# Fitting a helical minibinder to RteC

This site on the RteC protein poses a mixed chemical problem. A binder has to cover leucine and isoleucine side chains while accommodating the charged residues and exposed backbone around them, and burying a polar group without giving it a partner is costly.

Target sequence: MDKKVNIVIKAAQFWTQEEEDRLIKRIVDNFYDLINRSEEEGLYWTGLKCDLIDLAHMVWESGALRDRCGRPMDFQTIVRHICRVLHVREPCNPSSVISSVRARKNVRVGPLRERYLQLISKANIQDPMRLEIRRGWK

Starting binder, 69 residues: SREELIEQLVALLYEQAGDDEELNREIEAVRERAKGVSPEQLAFYIEYAIDTGSAEYALRVIRVSIENQ

Predicted complex (target, then binder):
């Protein structure tokens, strides 16, 4: 049960299922666009590493990314590929990162989903994930 | 008031930017462009800058948000 507790930003605590689904679809579309690119394309993640891993976990839960056999790509494979493309050091244990994020251990900001929905609604930013990606060096 | 929120935002960003001349230039641009921004959005920008602790990250969001108005 995801209840509103300890939200850092003073914004609306609840989002419709449609709003959440739309955000997830944008994230999935971004991963679909990025996942098979070369690291030589010069794309860099400028956001929090734990946020990138959390995003990958959401994509994995959706089942939308498939391997060539048509089976959902596993979590570690998604993490490995997106980290390579965006020049992030791959964590040794991505599941441990997720556990820490979900328990709010050593995470100084509020939940990623809430922060992104706030950027969409309060800052008129249609695709928050793309702001965390910089083209070119450096 | 709107003006008070703009000055709070600008002061916070200057504190985070320190002596970075490029960031300071961007902060002054934000001061001018923020005059048309609602108090609700300005309050959000302040909280976002606090949460990130980085004038560079906050300005990235704020600049795009103002441009999308």
């Amino acid at each position: 049960m995801d209840k509103k507790v300890n939200i850092v930003i003073k914004a609306a605590q609840f989002w419709t299922q449609e709003e959440e689904d739309r955000l997830i679809k944008r994230i999935v579309d971004n991963f679909y666009d990025l996942i098979n690119r070369s690291e030589e394309e010069g794309l860099y993640w400028t956001g929090l590493k734990c946020d990138l891993i959390d995003l990958a976990h959401m994509v994995w839960e959706s089942g939308a990314l498939r391997d060539r056999c048509g089976r959902p790509m596993d979590f570690q494979t998604i993490v490995r590929h997106i980290c390579r493309v965006l020049h992030v050091r791959e964590p040794c244990n991505p599941s441990s990162v997720i556990s820490s994020v979900r328990a709010r251990k050593n995470v100084r900001v509020g939940p990623l989903r809430e922060r992104y929905l706030q950027l969409i609604s309060k800052a008129n930013i249609q695709d928050p994930m793309r702001l965390e990606i910089r083209r070119g060096w450096k | 008031s709107r003006e008070e929120l703009i000055e709070q935002l600008v002061a916070l960003l200057y504190e985070q930017a320190g002596d970075d001349e490029e960031l300071n230039r961007e902060i002054e641009a934000v001061r001018e462009r923020a005059k048309g921004v609602s108090p609700e959005q300005l309050a959000f920008y302040i909280e976002y800058a606090i949460d990130t602790g980085s004038a560079e990250y906050a300005l990235r969001v704020i600049r795009v948000s103002i441009e999308n108005q």

All structures and binding outcomes here are computed predictions, not measurements. Each round mutates the best design so far, which I call the reference.

Initially, binder helix 3 lays F44 and Y48 against the target helix carrying L119. Binder helix 4 covers target I125 and L131 and hydrogen bonds to the backbone of target A123 and N124.

## The helix 3 and helix 4 face

In round 1, adding R63N should leave predicted binding about the same. Neither arginine nor asparagine holds a steady target contact from this helix 4 position, which probably explains the tolerance. Binder V64 picks up target I125, but the starting design remains the reference.

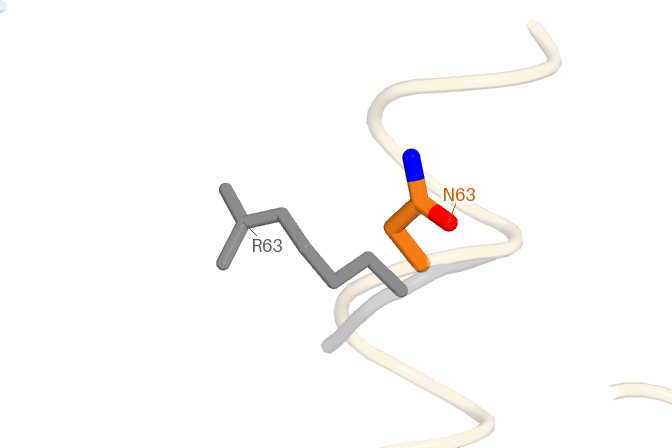
Binder R63N, with no target residue near enough to draw; close-ups show old side chains in gray, new ones in orange and target residues in blue. Throughout, dashed lines are the polar contacts of just the one model drawn; the discussion ignores those that don't recur across predictions.

Round 2's variant, F44D with E56W, is predicted to bind far less tightly than the reference. Binder F44 sat against target Q118, L119, K122 and A123, while E56 on helix 4 formed a salt bridge with target R134. The variant cannot be placed reliably. Putting a carboxylate on a greasy patch and removing a charge pair could both contribute.

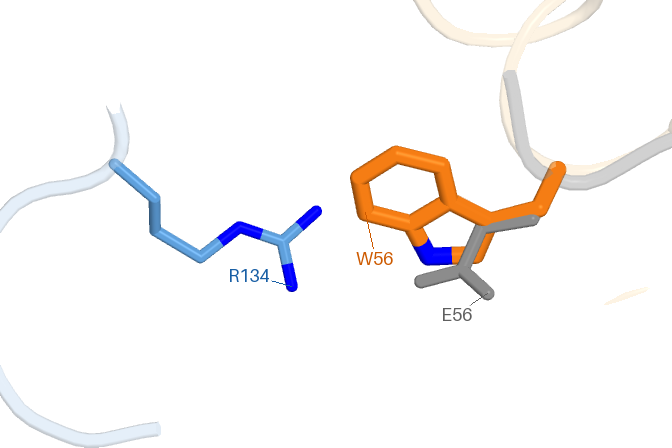
Binder E56W near target R134, with the variant laid onto the earlier pose.

On the prediction for round 3, S65T would make binding much weaker. This helix 4 serine hydrogen bonds to the backbone of target A123 and fits against A123 and I125. Threonine keeps the hydroxyl, yet yields no dependable pose. Its extra methyl may crowd a snug spot.

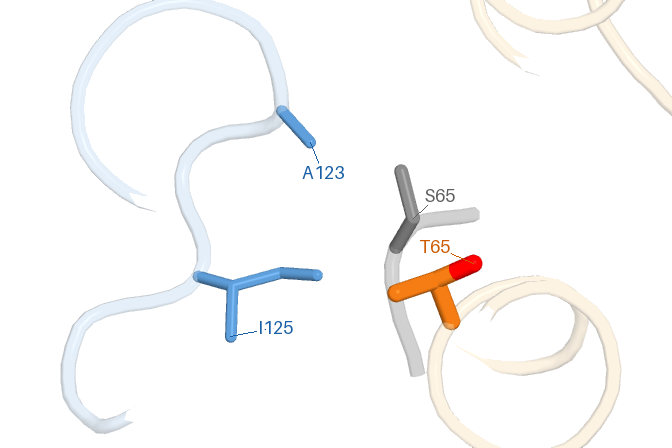
Binder S65T beside target A123 and I125.

Carrying Y48F and S65W in round 4, the binder is expected to attach less firmly. F48 keeps target L119 and adds R115, while W65 touches target A123 without the serine's hydrogen bond. The binder shifts: Y57 reaches target R115 and L131, V61 takes over from V64 on L131, and N68 loses a hydrogen bond to target N124. The new contacts apparently do not repay those lost.

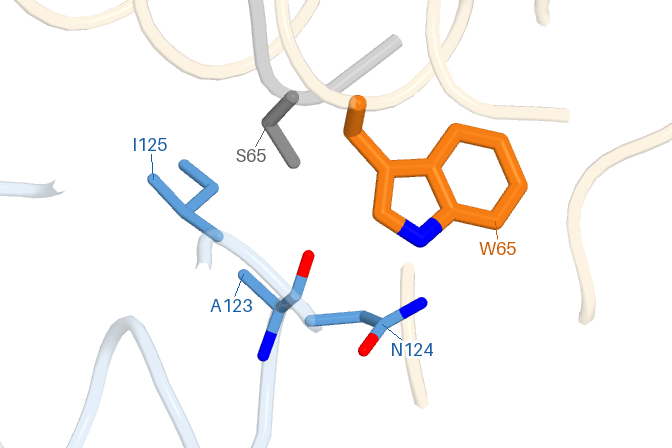
Binder S65W with target A123, N124 and I125.

With Q41E and D51L on helix 3, the round 5 binder is predicted to bind worse than the reference. Q41 hydrogen bonded to the backbone of target K122, and D51 had no steady partner. Glutamate cannot donate a hydrogen bond as glutamine does, but with two mutations and an uncertain pose, that is only a candidate explanation.

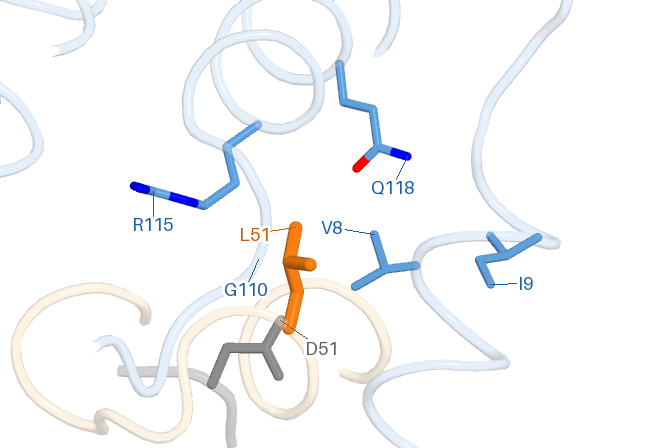
Binder D51L with nearby target residues, including G110, R115 and Q118.

The thing to know about round 6's Y57L and V61Y is that they weaken the modelled interaction. On helix 4, Y57 had no lasting contact, while V61 rested on target I125. No trustworthy pose emerges, and tyrosine may simply be too large for the valine's space.

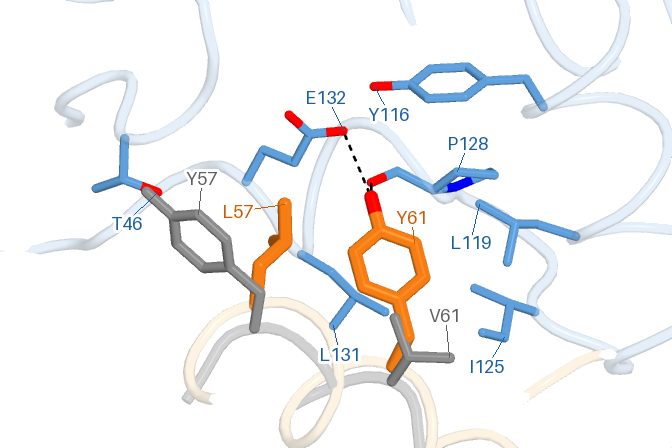
Binder Y57L and V61Y among target residues including T46, L119, I125 and L131.

## Helix 3 around target K122

Adding E40M in round 7 should make little difference to predicted binding. Neither side chain engages the target consistently, so the methionine probably has little to bury against. Binder V64 again gains target I125, and the mutation is not kept.

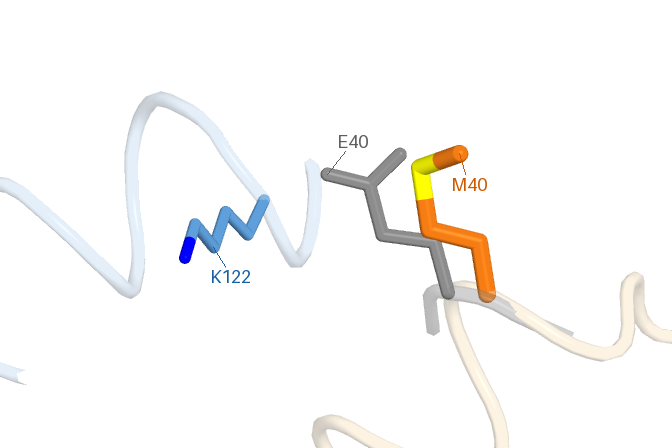
Binder E40M near target K122.

Round 8's F44M variant is computed to bind far less tightly than the reference. The ring's contacts with target Q118, L119, K122 and A123 give way to an unresolved pose. Since this is a single mutation, it suggests that hydrophobicity alone is insufficient: flexible methionine lacks the broad, rigid face of phenylalanine.

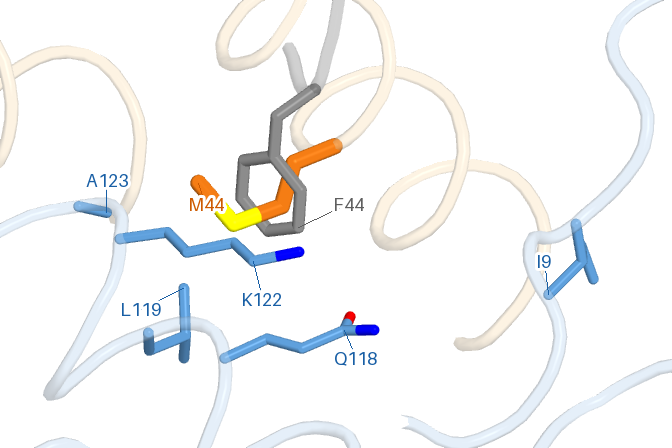
Binder F44M with target I9, Q118, L119, K122 and A123.

In the round 9 prediction, F44I with R60K would make binding weaker. Besides the ring, this replaces the helix 4 arginine that hydrogen bonded to target T46 while sitting near the like charge of target R134. The new contacts cannot be assigned with confidence. The result fits a preference for a ring at binder position 44, although the lysine's share is unknown.

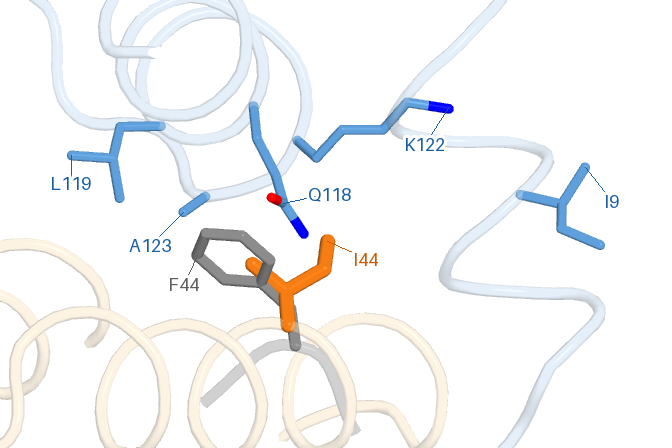
Binder F44I with target I9, Q118, L119, K122 and A123.

Carrying Q41Y and F44M in round 10, the binder is expected to attach far less firmly. Both original residues contacted target K122, and the variant has no convincing placement. F44M was already very costly alone, so this says little about Q41Y.

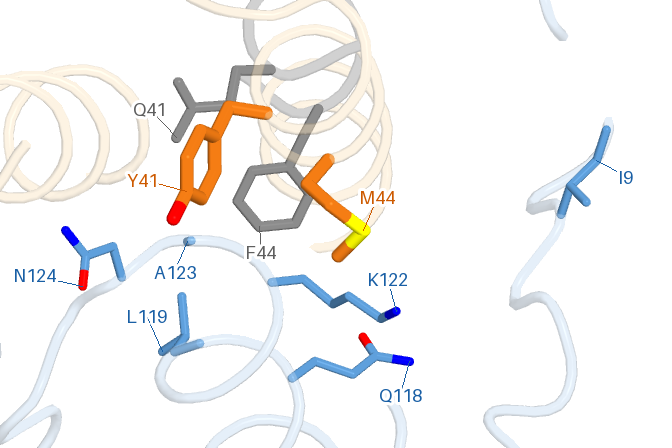
Binder Q41Y and F44M near target residues including L119, K122 and N124.

## Along helix 4

With E56D and N68Y, the round 11 binder is predicted to bind worse than the reference. E56 paired with target R134, and N68 hydrogen bonded to target N124 through both its backbone and its side chain. The new pose is uncertain. Aspartate's shorter reach or the loss of the asparagine amide could be responsible.

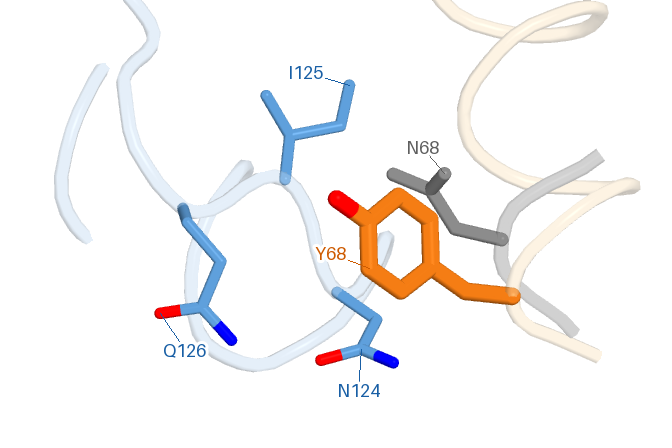
Binder N68Y beside target N124, I125 and Q126.

The point about Y57Q and V64A in round 12 is that together they strengthen the predicted interaction. Y57 had no steady partner, and Q57 only grazes target T46. V64 touched target L131, whereas A64 meets both I125 and L131. Alanine favors helices and may let this one settle closer, but neither mutation is tested alone. The pair becomes the reference.

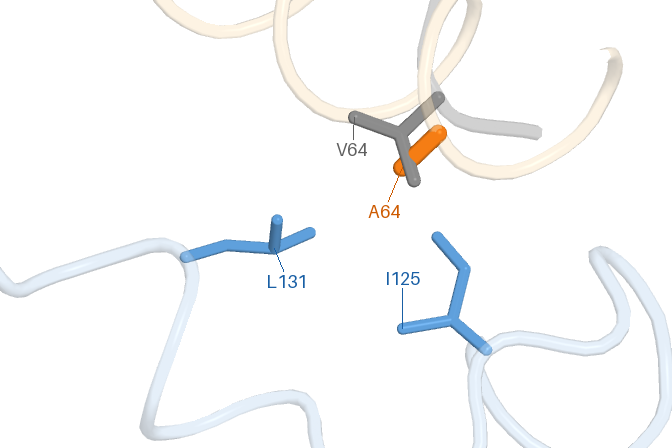
Binder V64A with target I125 and L131.

Adding V61Y and S65L in round 13 should make predicted binding much weaker. In this reference, V61 lies against target L119 and I125. Y61 keeps L119, trades I125 for L131 and hydrogen bonds to target E132. L65 retains the serine's packing but loses its hydrogen bond to target A123.

The binder also shifts. Helix 3 gains contacts with target R108, R115 and E132, but Q41 loses target K122, and F44 loses K122 and A123. As in round 4, added bulk seems to lever the binder away from its backbone hydrogen bonds.

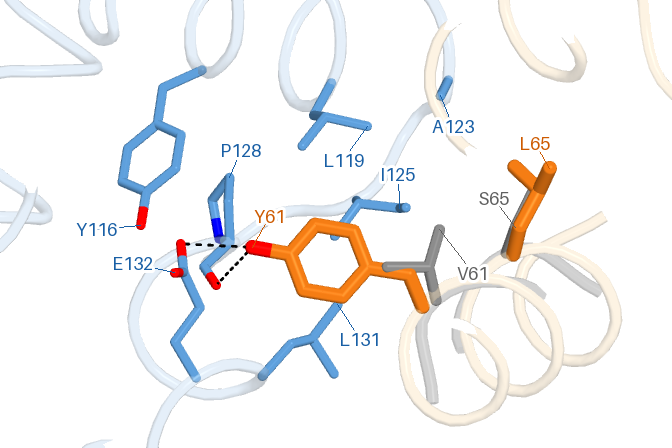
Binder V61Y and S65L among target residues including L119, A123, I125 and E132.

## The two ends of helix 3

On the prediction for round 14, T52M with Q57Y would make binding stronger. T52 had no steady contact, whereas the longer, nonpolar M52 reaches V109 in a target loop. On helix 4, the restored tyrosine rests on target L48 where glutamine only brushed T46, and binder R60 gains a salt bridge with target E132. Both mutations may help by extending the packing, and both enter the reference.

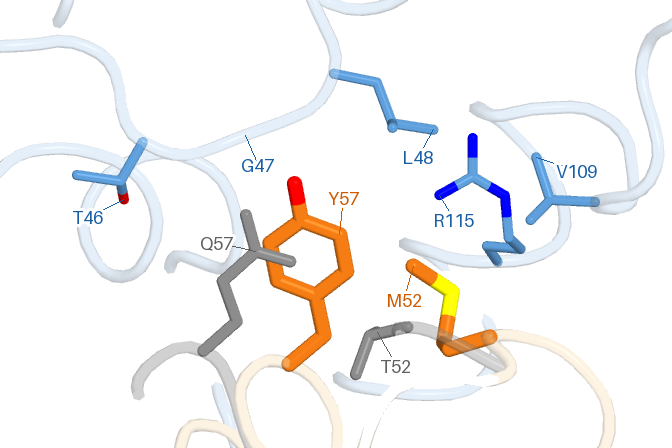
Binder T52M and Q57Y with target T46, G47, L48, V109 and R115.

Carrying D51E in round 15, the binder is expected to attach more firmly. D51 only skimmed target V109, G110 and R115. E51 lies against V109 and hydrogen bonds to the G110 backbone, while the backbones of binder E51 and M52 hydrogen bond to target R108. Binder Y57 also gains target G47. The charge is unchanged, so the extra methylene's reach is the likely benefit. This variant becomes the reference.

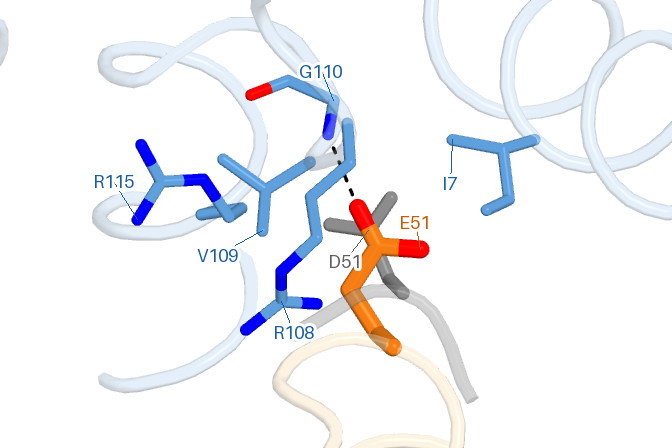
Binder D51E with target I7, R108, V109, G110 and R115.

With E28A and Q41L, the round 16 binder is predicted to bind far worse than the reference. Position 28, on helix 2, has no steady target contact either way. L41 merely brushes target K122 and A123, without the glutamine's hydrogen bond to the K122 backbone. Binder R60 exchanges packing on target L131 for a hydrogen bond to T46. The missing amide is the likelier cause, though E28A cannot be excluded.

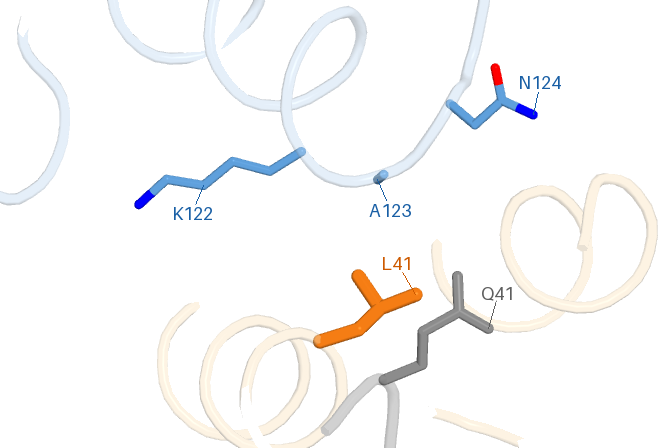
Binder Q41L beside target K122, A123 and N124.

## The whole interface

The best design comes from round 15 and differs from the start by D51E, T52M and V64A, with position 57 back to tyrosine. Its interface is modelled with confidence, and its predicted binding is far better than the starting design's.

Final sequence: SREELIEQLVALLYEQAGDDEELNREIEAVRERAKGVSPEQLAFYIEYAIEMGSAEYALRVIRASIENQ

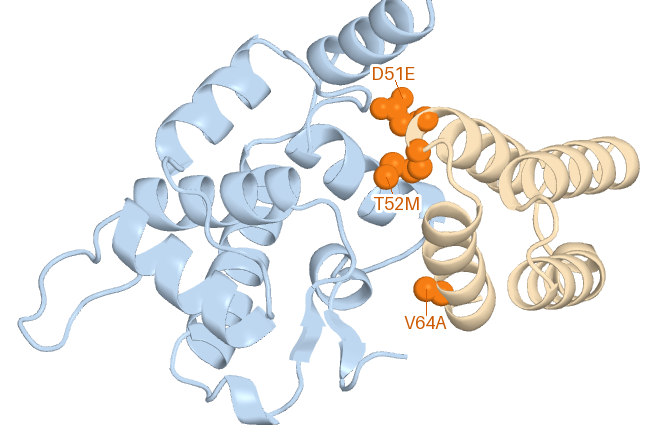
The final complex, with the target pale blue, the binder pale orange and side chains that differ from the start as orange spheres.

The predictions favor a binder with a phenylalanine ring at position 44, supported by Y48 on target L119, and compact helix 4 residues: V61, A64 and especially S65. Around these, they favor binder Q41, S65 and N68 as hydrogen-bond partners for the target backbone from K122 to N124. At the edge, they favor a glutamate at binder position 51 long enough to reach the target's R108 to G110 loop, accompanied by nonpolar M52 on target V109, aromatic Y57 on target G47 and L48, and positive R60 paired with target E132.

Binder positions 40 and 63 tolerate the substitutions tried. The predictions argue against replacing F44 or enlarging S65 and, on the less direct evidence of paired mutations, against putting tyrosine at 61 or giving up the amides at 41 and 68.